Nanobody changes against a GIY-YIG domain-containing protein

The target was a GIY-YIG domain-containing protein from Fundicoccus ignavus.

Target sequence: MLENSPAVYGVFYKGDKPKFLEVGTGGHFKGKNPNVAIELLEEKWVYGVQEIYIGKATDLRSRLSTYIRFGNTKAVGHWGGRYIWQIADRENLVFAWKYIEEQDPRQVEAKLLQEFKQRHGKYPFANINA

Starting nanobody, with both chains numbered sequentially rather than by an antibody scheme: QVQLVESGGGLVQAGGSLTLSCVASGRTVSDYTMGWFRQAPGKEREFVAAIRRGDGGTNYADSVKGRFTISRDDAKNTVYLQMNSLKPEETAVYYCAADRSSFPERFLSLADYWGQGTQVTVSS

In silico complex, binder last:
Amino acid sequence: MLENSPAVYGVFYKGDKPKFLEVGTGGHFKGKNPNVAIELLEEKWVYGVQEIYIGKATDLRSRLSTYIRFGNTKAVGHWGGRYIWQIADRENLVFAWKYIEEQDPRQVEAKLLQEFKQRHGKYPFANINA
Amino acid sequence: QVQLVESGGGLVQAGGSLTLSCVASGRTVSDYTMGWFRQAPGKEREFVAAIRRGDGGTNYADSVKGRFTISRDDAKNTVYLQMNSLKPEETAVYYCAADRSSFPERFLSLADYWGQGTQVTVSS
Repeated sequence: MLENSPAVYGVFYKGDKPKFLEVGTGGHFKGKNPNVAIELLEEKWVYGVQEIYIGKATDLRSRLSTYIRFGNTKAVGHWGGRYIWQIADRENLVFAWKYIEEQDPRQVEAKLLQEFKQRHGKYPFANINA
Repeated sequence: QVQLVESGGGLVQAGGSLTLSCVASGRTVSDYTMGWFRQAPGKEREFVAAIRRGDGGTNYADSVKGRFTISRDDAKNTVYLQMNSLKPEETAVYYCAADRSSFPERFLSLADYWGQGTQVTVSS
């Protein structure tokens, strides 16, 4: 059961590389089309890792609810990580989280992203470079 | 709010065995992913082993797989690391960590709660 507490969360893909959809199910938040070209998604894909997105939350339950609603076409505010909703085989997506009791979720997220980039040369698939 | 106290470190001959304990207070260990890290002088802290909250699934660094075993005793609120066939290069301070995380290794390295560490010295 999820708590509405500070956290970082991640999305993981169980597989080598998914098939991408030209039009996924991400919401049109503030009228913006969330979809990007398949060629861009293929360039962003990081091989050899399952970790494809890292996010942060001050209120985890609410934030993940918003993310799922965004991924089900609702025009709600979870623009970060939008690429995952162009993955065709959603059954291979796994969500994970880490509650943060003594640290700043922003700093933990930043360290996780930095360590990933140092190890793999790029950010996770659905984390947008700068 | 979680306090972790390691014990069981000491001097051991190469090939020997040692059991480390990590006693938790403030919270029940089964609510946390618990793990062991080690740090040798001049090196970065490295992952050794973890036991996942809830189901107790375990994960090990490749360098210790088959020789080390992590376990949990919920009644004693304690996590153990059984270390067999110890090598001199495993000389390090061993730290217990606790995190409310569903993924042990990568997220656990940034855990909220750490013990002060226990020294393990493996003589050749």

All structures were computed, so every effect on binding is a prediction, not a measurement.

The first mutant carried R53W in the nanobody's CDR2, where the arginine had no steady contact with the target. The change was predicted to be beneficial and became the running best. The tryptophan made no lasting contact either. Elsewhere, binder R27 gained a salt bridge to target E101 and binder F107 reached target A96, while binder F103 loosened from target F12 and A96. The benefit was presumably indirect.

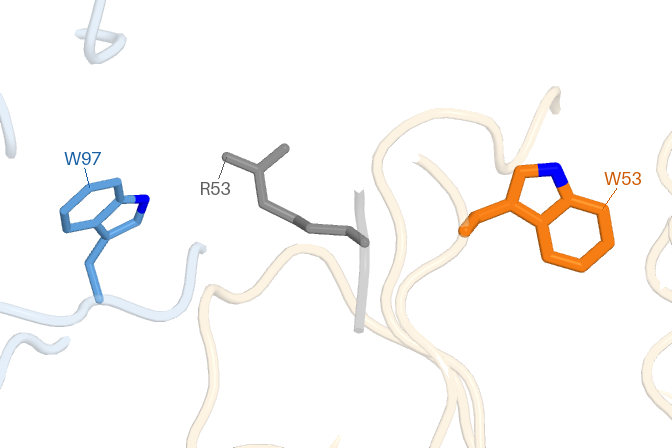
R53W near target W97, with the old side chain gray, the new one orange and the target blue. In every panel, a dashed line is a polar contact in that particular model; the text counts only contacts that most of the models share.

L110M changed a CDR3 leucine that lay against target helix residues K111 and L112, its backbone hydrogen-bonded to target Q103. It was predicted to be neutral, and leucine stayed. Methionine kept those contacts and added target K98 and V108, but its flexibility may have offset the extra packing.

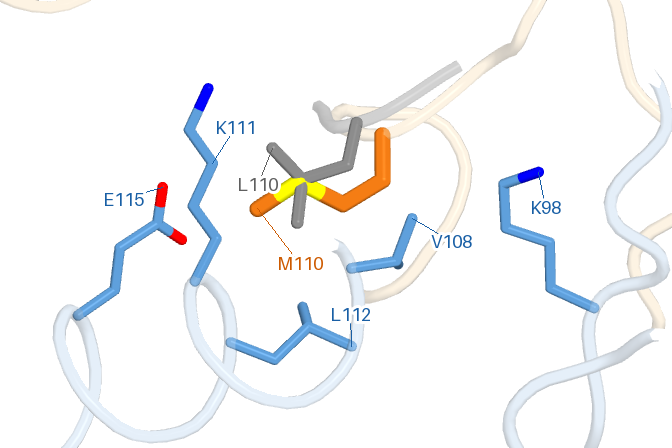
L110M with target K98, V108, K111 and L112.

L110W put a much larger side chain against the same helix. The modelled interface deteriorated. Tryptophan still touched target K111 and L112, reached E115 and added a backbone hydrogen bond to target K98. Lost contacts were therefore no explanation; perhaps this surface accommodated a slim chain more easily than a rigid ring.

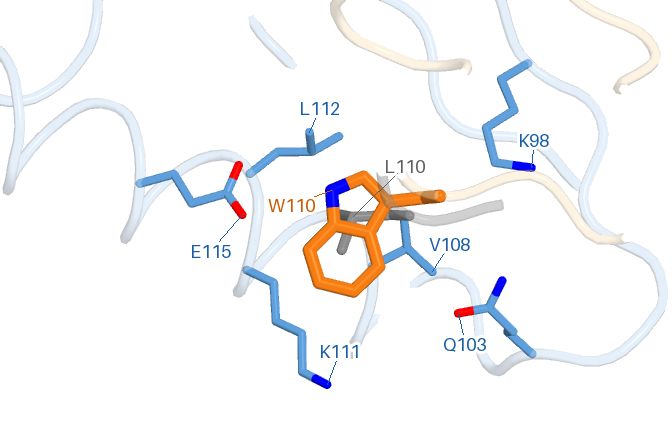
L110W with target K98, K111, L112 and E115.

F107L replaced a CDR3 ring nestled between target strand residues A96, W97 and K98 and helix residue L112. It was predicted to weaken binding. Leucine retained only target K98 and L112, suggesting that the ring's breadth was needed to span the gap.

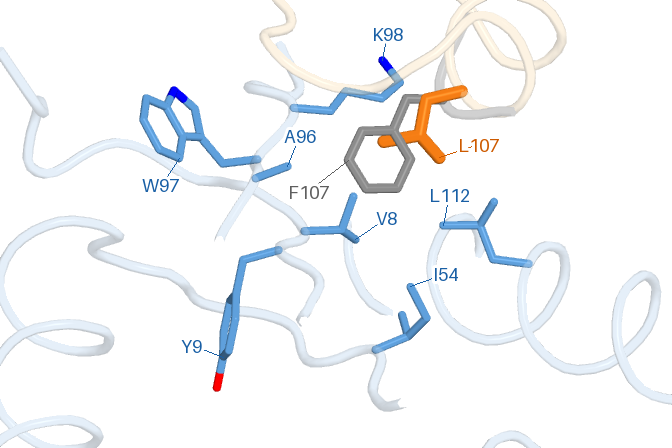
F107L with target A96, W97, K98 and L112.

The next mutant combined R100D, F103Y and P104E in CDR3. Binder R100 formed salt bridges with target E3 and E101 and lay along target Y99, while the other two residues only grazed target A96. The combination was predicted to be strongly deleterious, and the nanobody could not be placed reliably. An acid facing glutamates was a plausible cause, though not an isolated one.

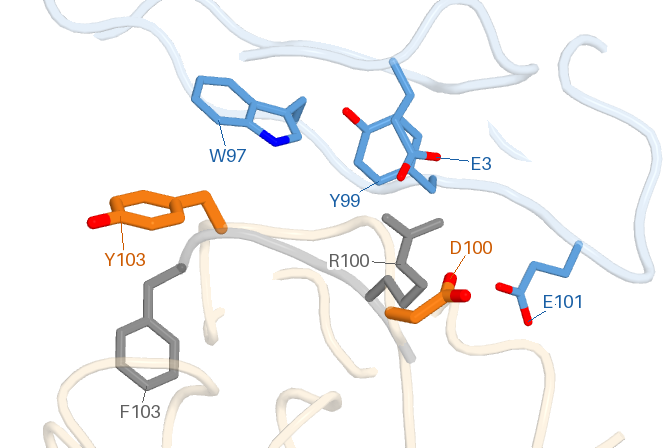
R100D and F103Y laid onto the earlier pose, with target E3, W97, Y99 and E101.

T33N altered a CDR1 threonine with no persistent target contact. The modelled interface improved, and the change joined R53W in the running best. Asparagine also stayed clear of the target, but binder F103 regained target F12 and A96, while binder D99 lost its packing against target K98. It may have acted by shifting CDR3.

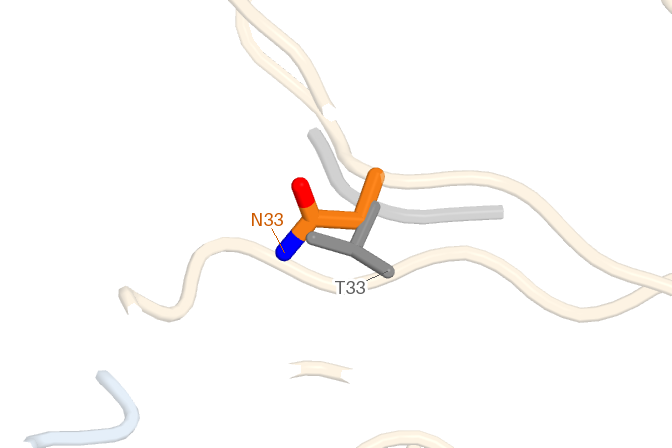
T33N, with no target residue near enough to draw.

D112Y removed a CDR3 aspartate that paired with target K98 and hydrogen-bonded to target Q103 and the backbone of E101 and E102. It was predicted to be deleterious. Tyrosine merely rested against target E102 and Q103, and binder R27, Y32 and L110 also lost contacts with that loop. The small carboxylate had probably anchored the region by accepting hydrogen bonds.

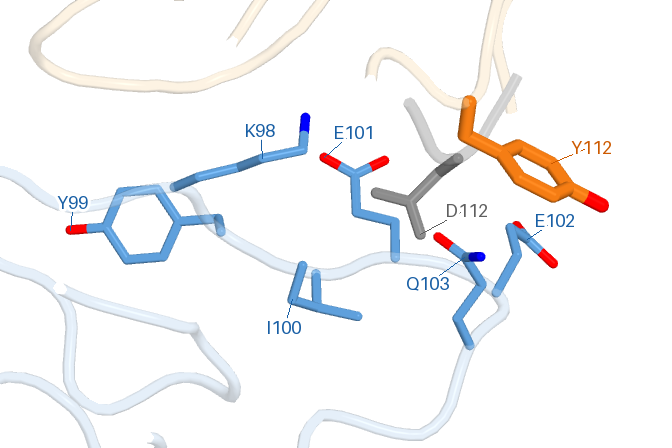
D112Y with target K98, E101, E102 and Q103.

Y32K exchanged a CDR1 tyrosine that touched and hydrogen-bonded to target E101. The change was predicted to be neutral and was not kept. Lysine formed a salt bridge with that glutamate as binder R100 lost its own, so one ion pair apparently just replaced another.

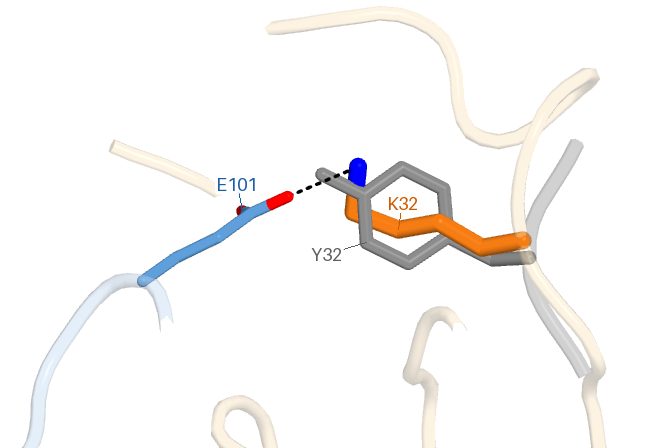
Y32K with target E101.

R106N replaced a CDR3 arginine that formed salt bridges with target E51 and E115 and hydrogen-bonded to the backbone of target L112. It was predicted to weaken binding greatly. Asparagine held no steady contact, most likely because it had neither the reach nor the charge to engage these acids.

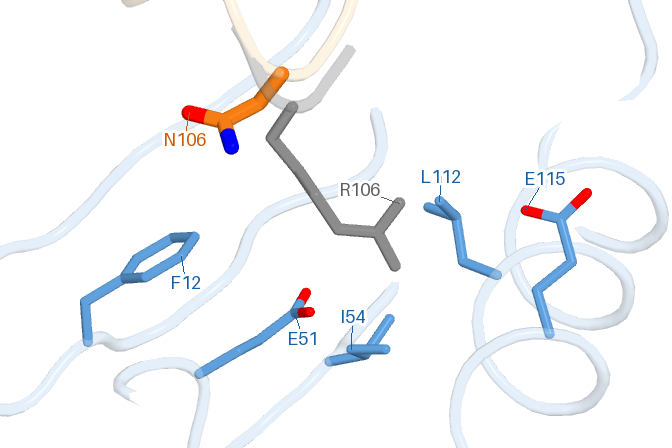
R106N with target E51, L112 and E115.

R100I, S102L and A111L came together in CDR3. Binder R100 engaged target E3, Y99 and E101, binder S102 hydrogen-bonded to the backbone of target W97, and the backbone of binder A111 bonded to target Q103. The modelled interface deteriorated sharply, leaving no trustworthy pose. Lost charge or added bulk beside the target strand could each have been responsible.

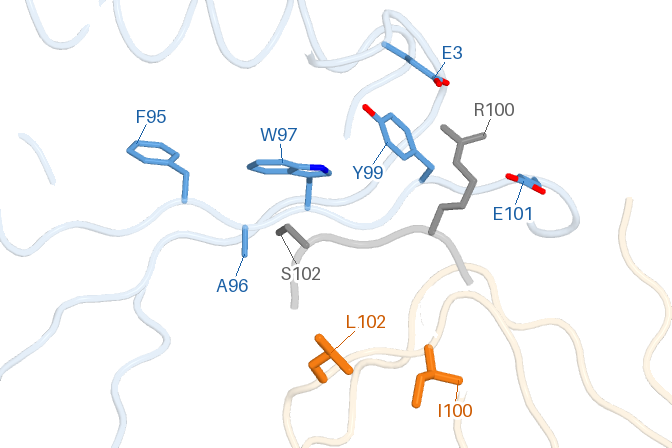
R100I and S102L laid onto the earlier pose, with target E3, W97, Y99 and E101.

Another mutant combined V29F in CDR1, the reversion W53R and R106L. Of the old residues, only R106 held the target steadily, at E51, L112 and E115. The set was predicted to be highly deleterious, and its placement was uncertain. As with R106N, losing the salt bridges was a likely cause, although the other changes may have contributed.

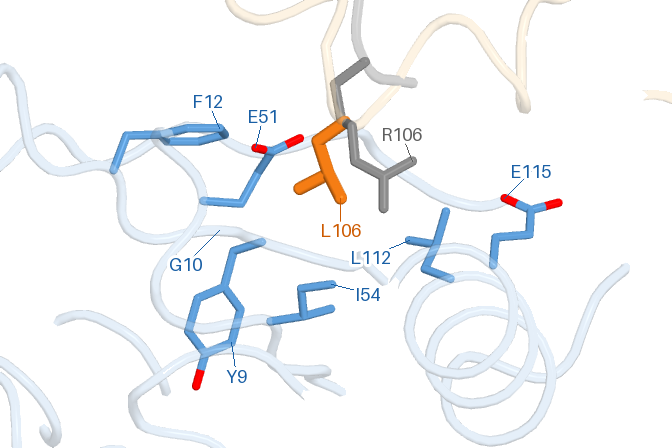
R106L with target F12, E51, L112 and E115.

D99E, R100Y and R106Q changed the CDR3 residues that paired with target K98, with target E3 and E101, and with target E51 and E115, respectively. Together they were predicted to weaken binding severely. No dependable pose emerged, plausibly because so much charge pairing was disturbed at once.

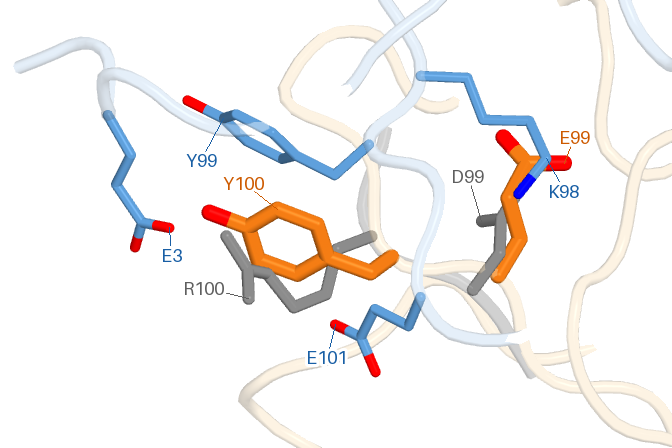
R100Y and D99E laid onto the earlier pose, with target E3, K98, Y99 and E101.

D99G, S101T and F107H altered CDR3 residues that all contacted target K98. The modelled interface deteriorated greatly, and new contacts could not be assigned. Glycine removed a charge, threonine added a branch and histidine made a packing ring more polar; any of these might have mattered.

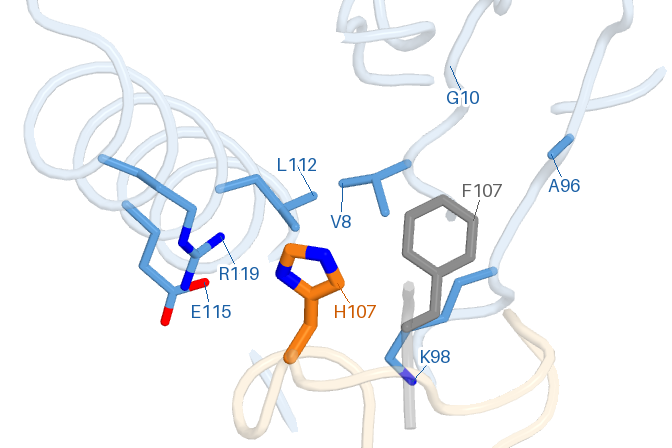
F107H laid onto the earlier pose, with target A96, K98 and L112.

Y32K returned alongside G57S in CDR2 and P104L in CDR3. The tyrosine contacted target E101, whereas the glycine and proline had no stable partner on the target. This mutant was predicted to strengthen binding and became the running best. Binder L104 settled against target F12 as binder F103 left it, and neither K32 nor S57 held the target. Binder S102 traded packing on target W97 for A96, binder R106 leaned on target L112, and binder F107 gained a backbone hydrogen bond to target K98, though binder R27 lost its salt bridge. Since Y32K alone had been neutral, leucine covering an aromatic ring was an attractive explanation, but no mutant isolated it.

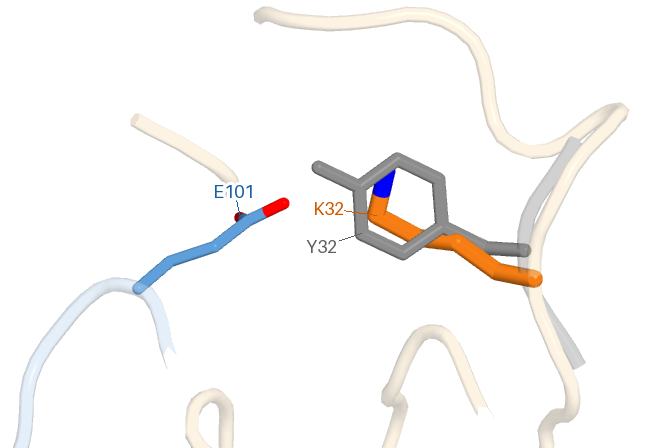
Y32K in the triple mutant, with target E101.

L104W, R106M and D112Q then changed the CDR3 residues facing target F12, target E51 and E115, and the target's I100 to Q103 loop. They were predicted to be strongly deleterious, with no reliable pose. Replacing binder R106 or D112 had already been costly, so the tryptophan was not necessarily at fault.

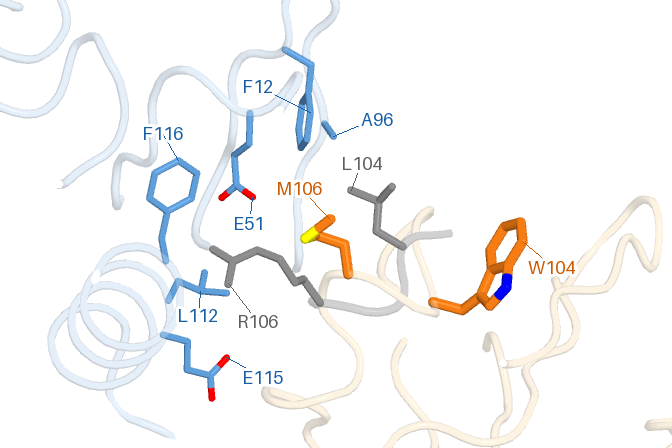
R106M and L104W laid onto the earlier pose, with target F12, E51, L112 and E115.

S102L alone replaced the CDR3 serine that touched target A96 and hydrogen-bonded to the backbone of target W97. The modelled interface deteriorated severely, and the complex was left poorly defined. Leucine lacked the hydroxyl and probably crowded the closely paired backbones, which could also account for the earlier triple mutant containing it.

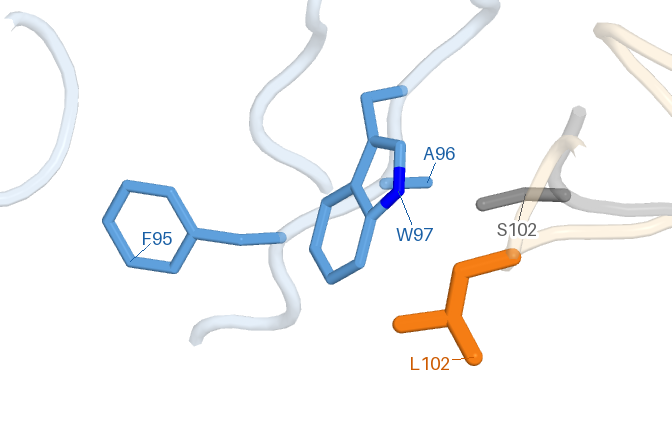
S102L with target F95, A96 and W97.

D99E alone lengthened the CDR3 aspartate paired with target K98 by one methylene. It was predicted to weaken binding greatly, and no credible pose remained to show why. With the charge conserved, the geometry of the salt bridge or of the loop itself seemed to matter.

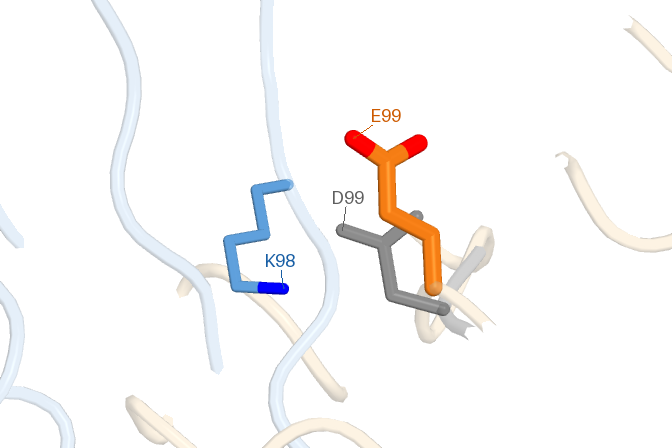
D99E laid onto the earlier pose, with target K98.

The best design overall carried Y32K, T33N, R53W, G57S and P104L. It was predicted to bind far better than the start, with moderate confidence in its modelled interface.

Final sequence: QVQLVESGGGLVQAGGSLTLSCVASGRTVSDKNMGWFRQAPGKEREFVAAIRWGDGSTNYADSVKGRFTISRDDAKNTVYLQMNSLKPEETAVYYCAADRSSFLERFLSLADYWGQGTQVTVSS

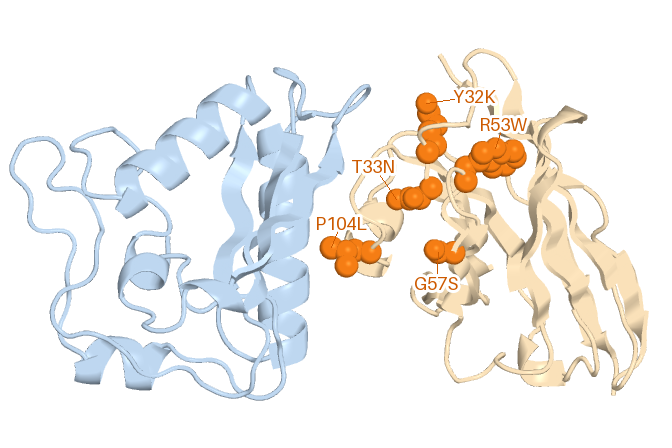
The final complex, with the target pale blue, the nanobody pale orange and side chains differing from the start as orange spheres.

The predictions favored an interface carried by CDR3. Its charged anchors were a short acid at binder position 99 for target K98, and arginine at binder 106 for target E51 and E115. Arginine at binder 100 suited target E3 and E101, although it was never changed alone. Target backbone was best met by small polar groups, serine at binder 102 and aspartate at 112. For packing, the models preferred phenylalanine at binder 107, leucine or methionine at 110, and possibly leucine at 104 against target F12. Gains came from changing positions with little contact, while leaving this core intact. The predictions argued against removing the arginines, lengthening binder D99, shrinking F107, enlarging S102, or putting large aromatics at binder 110 and 112.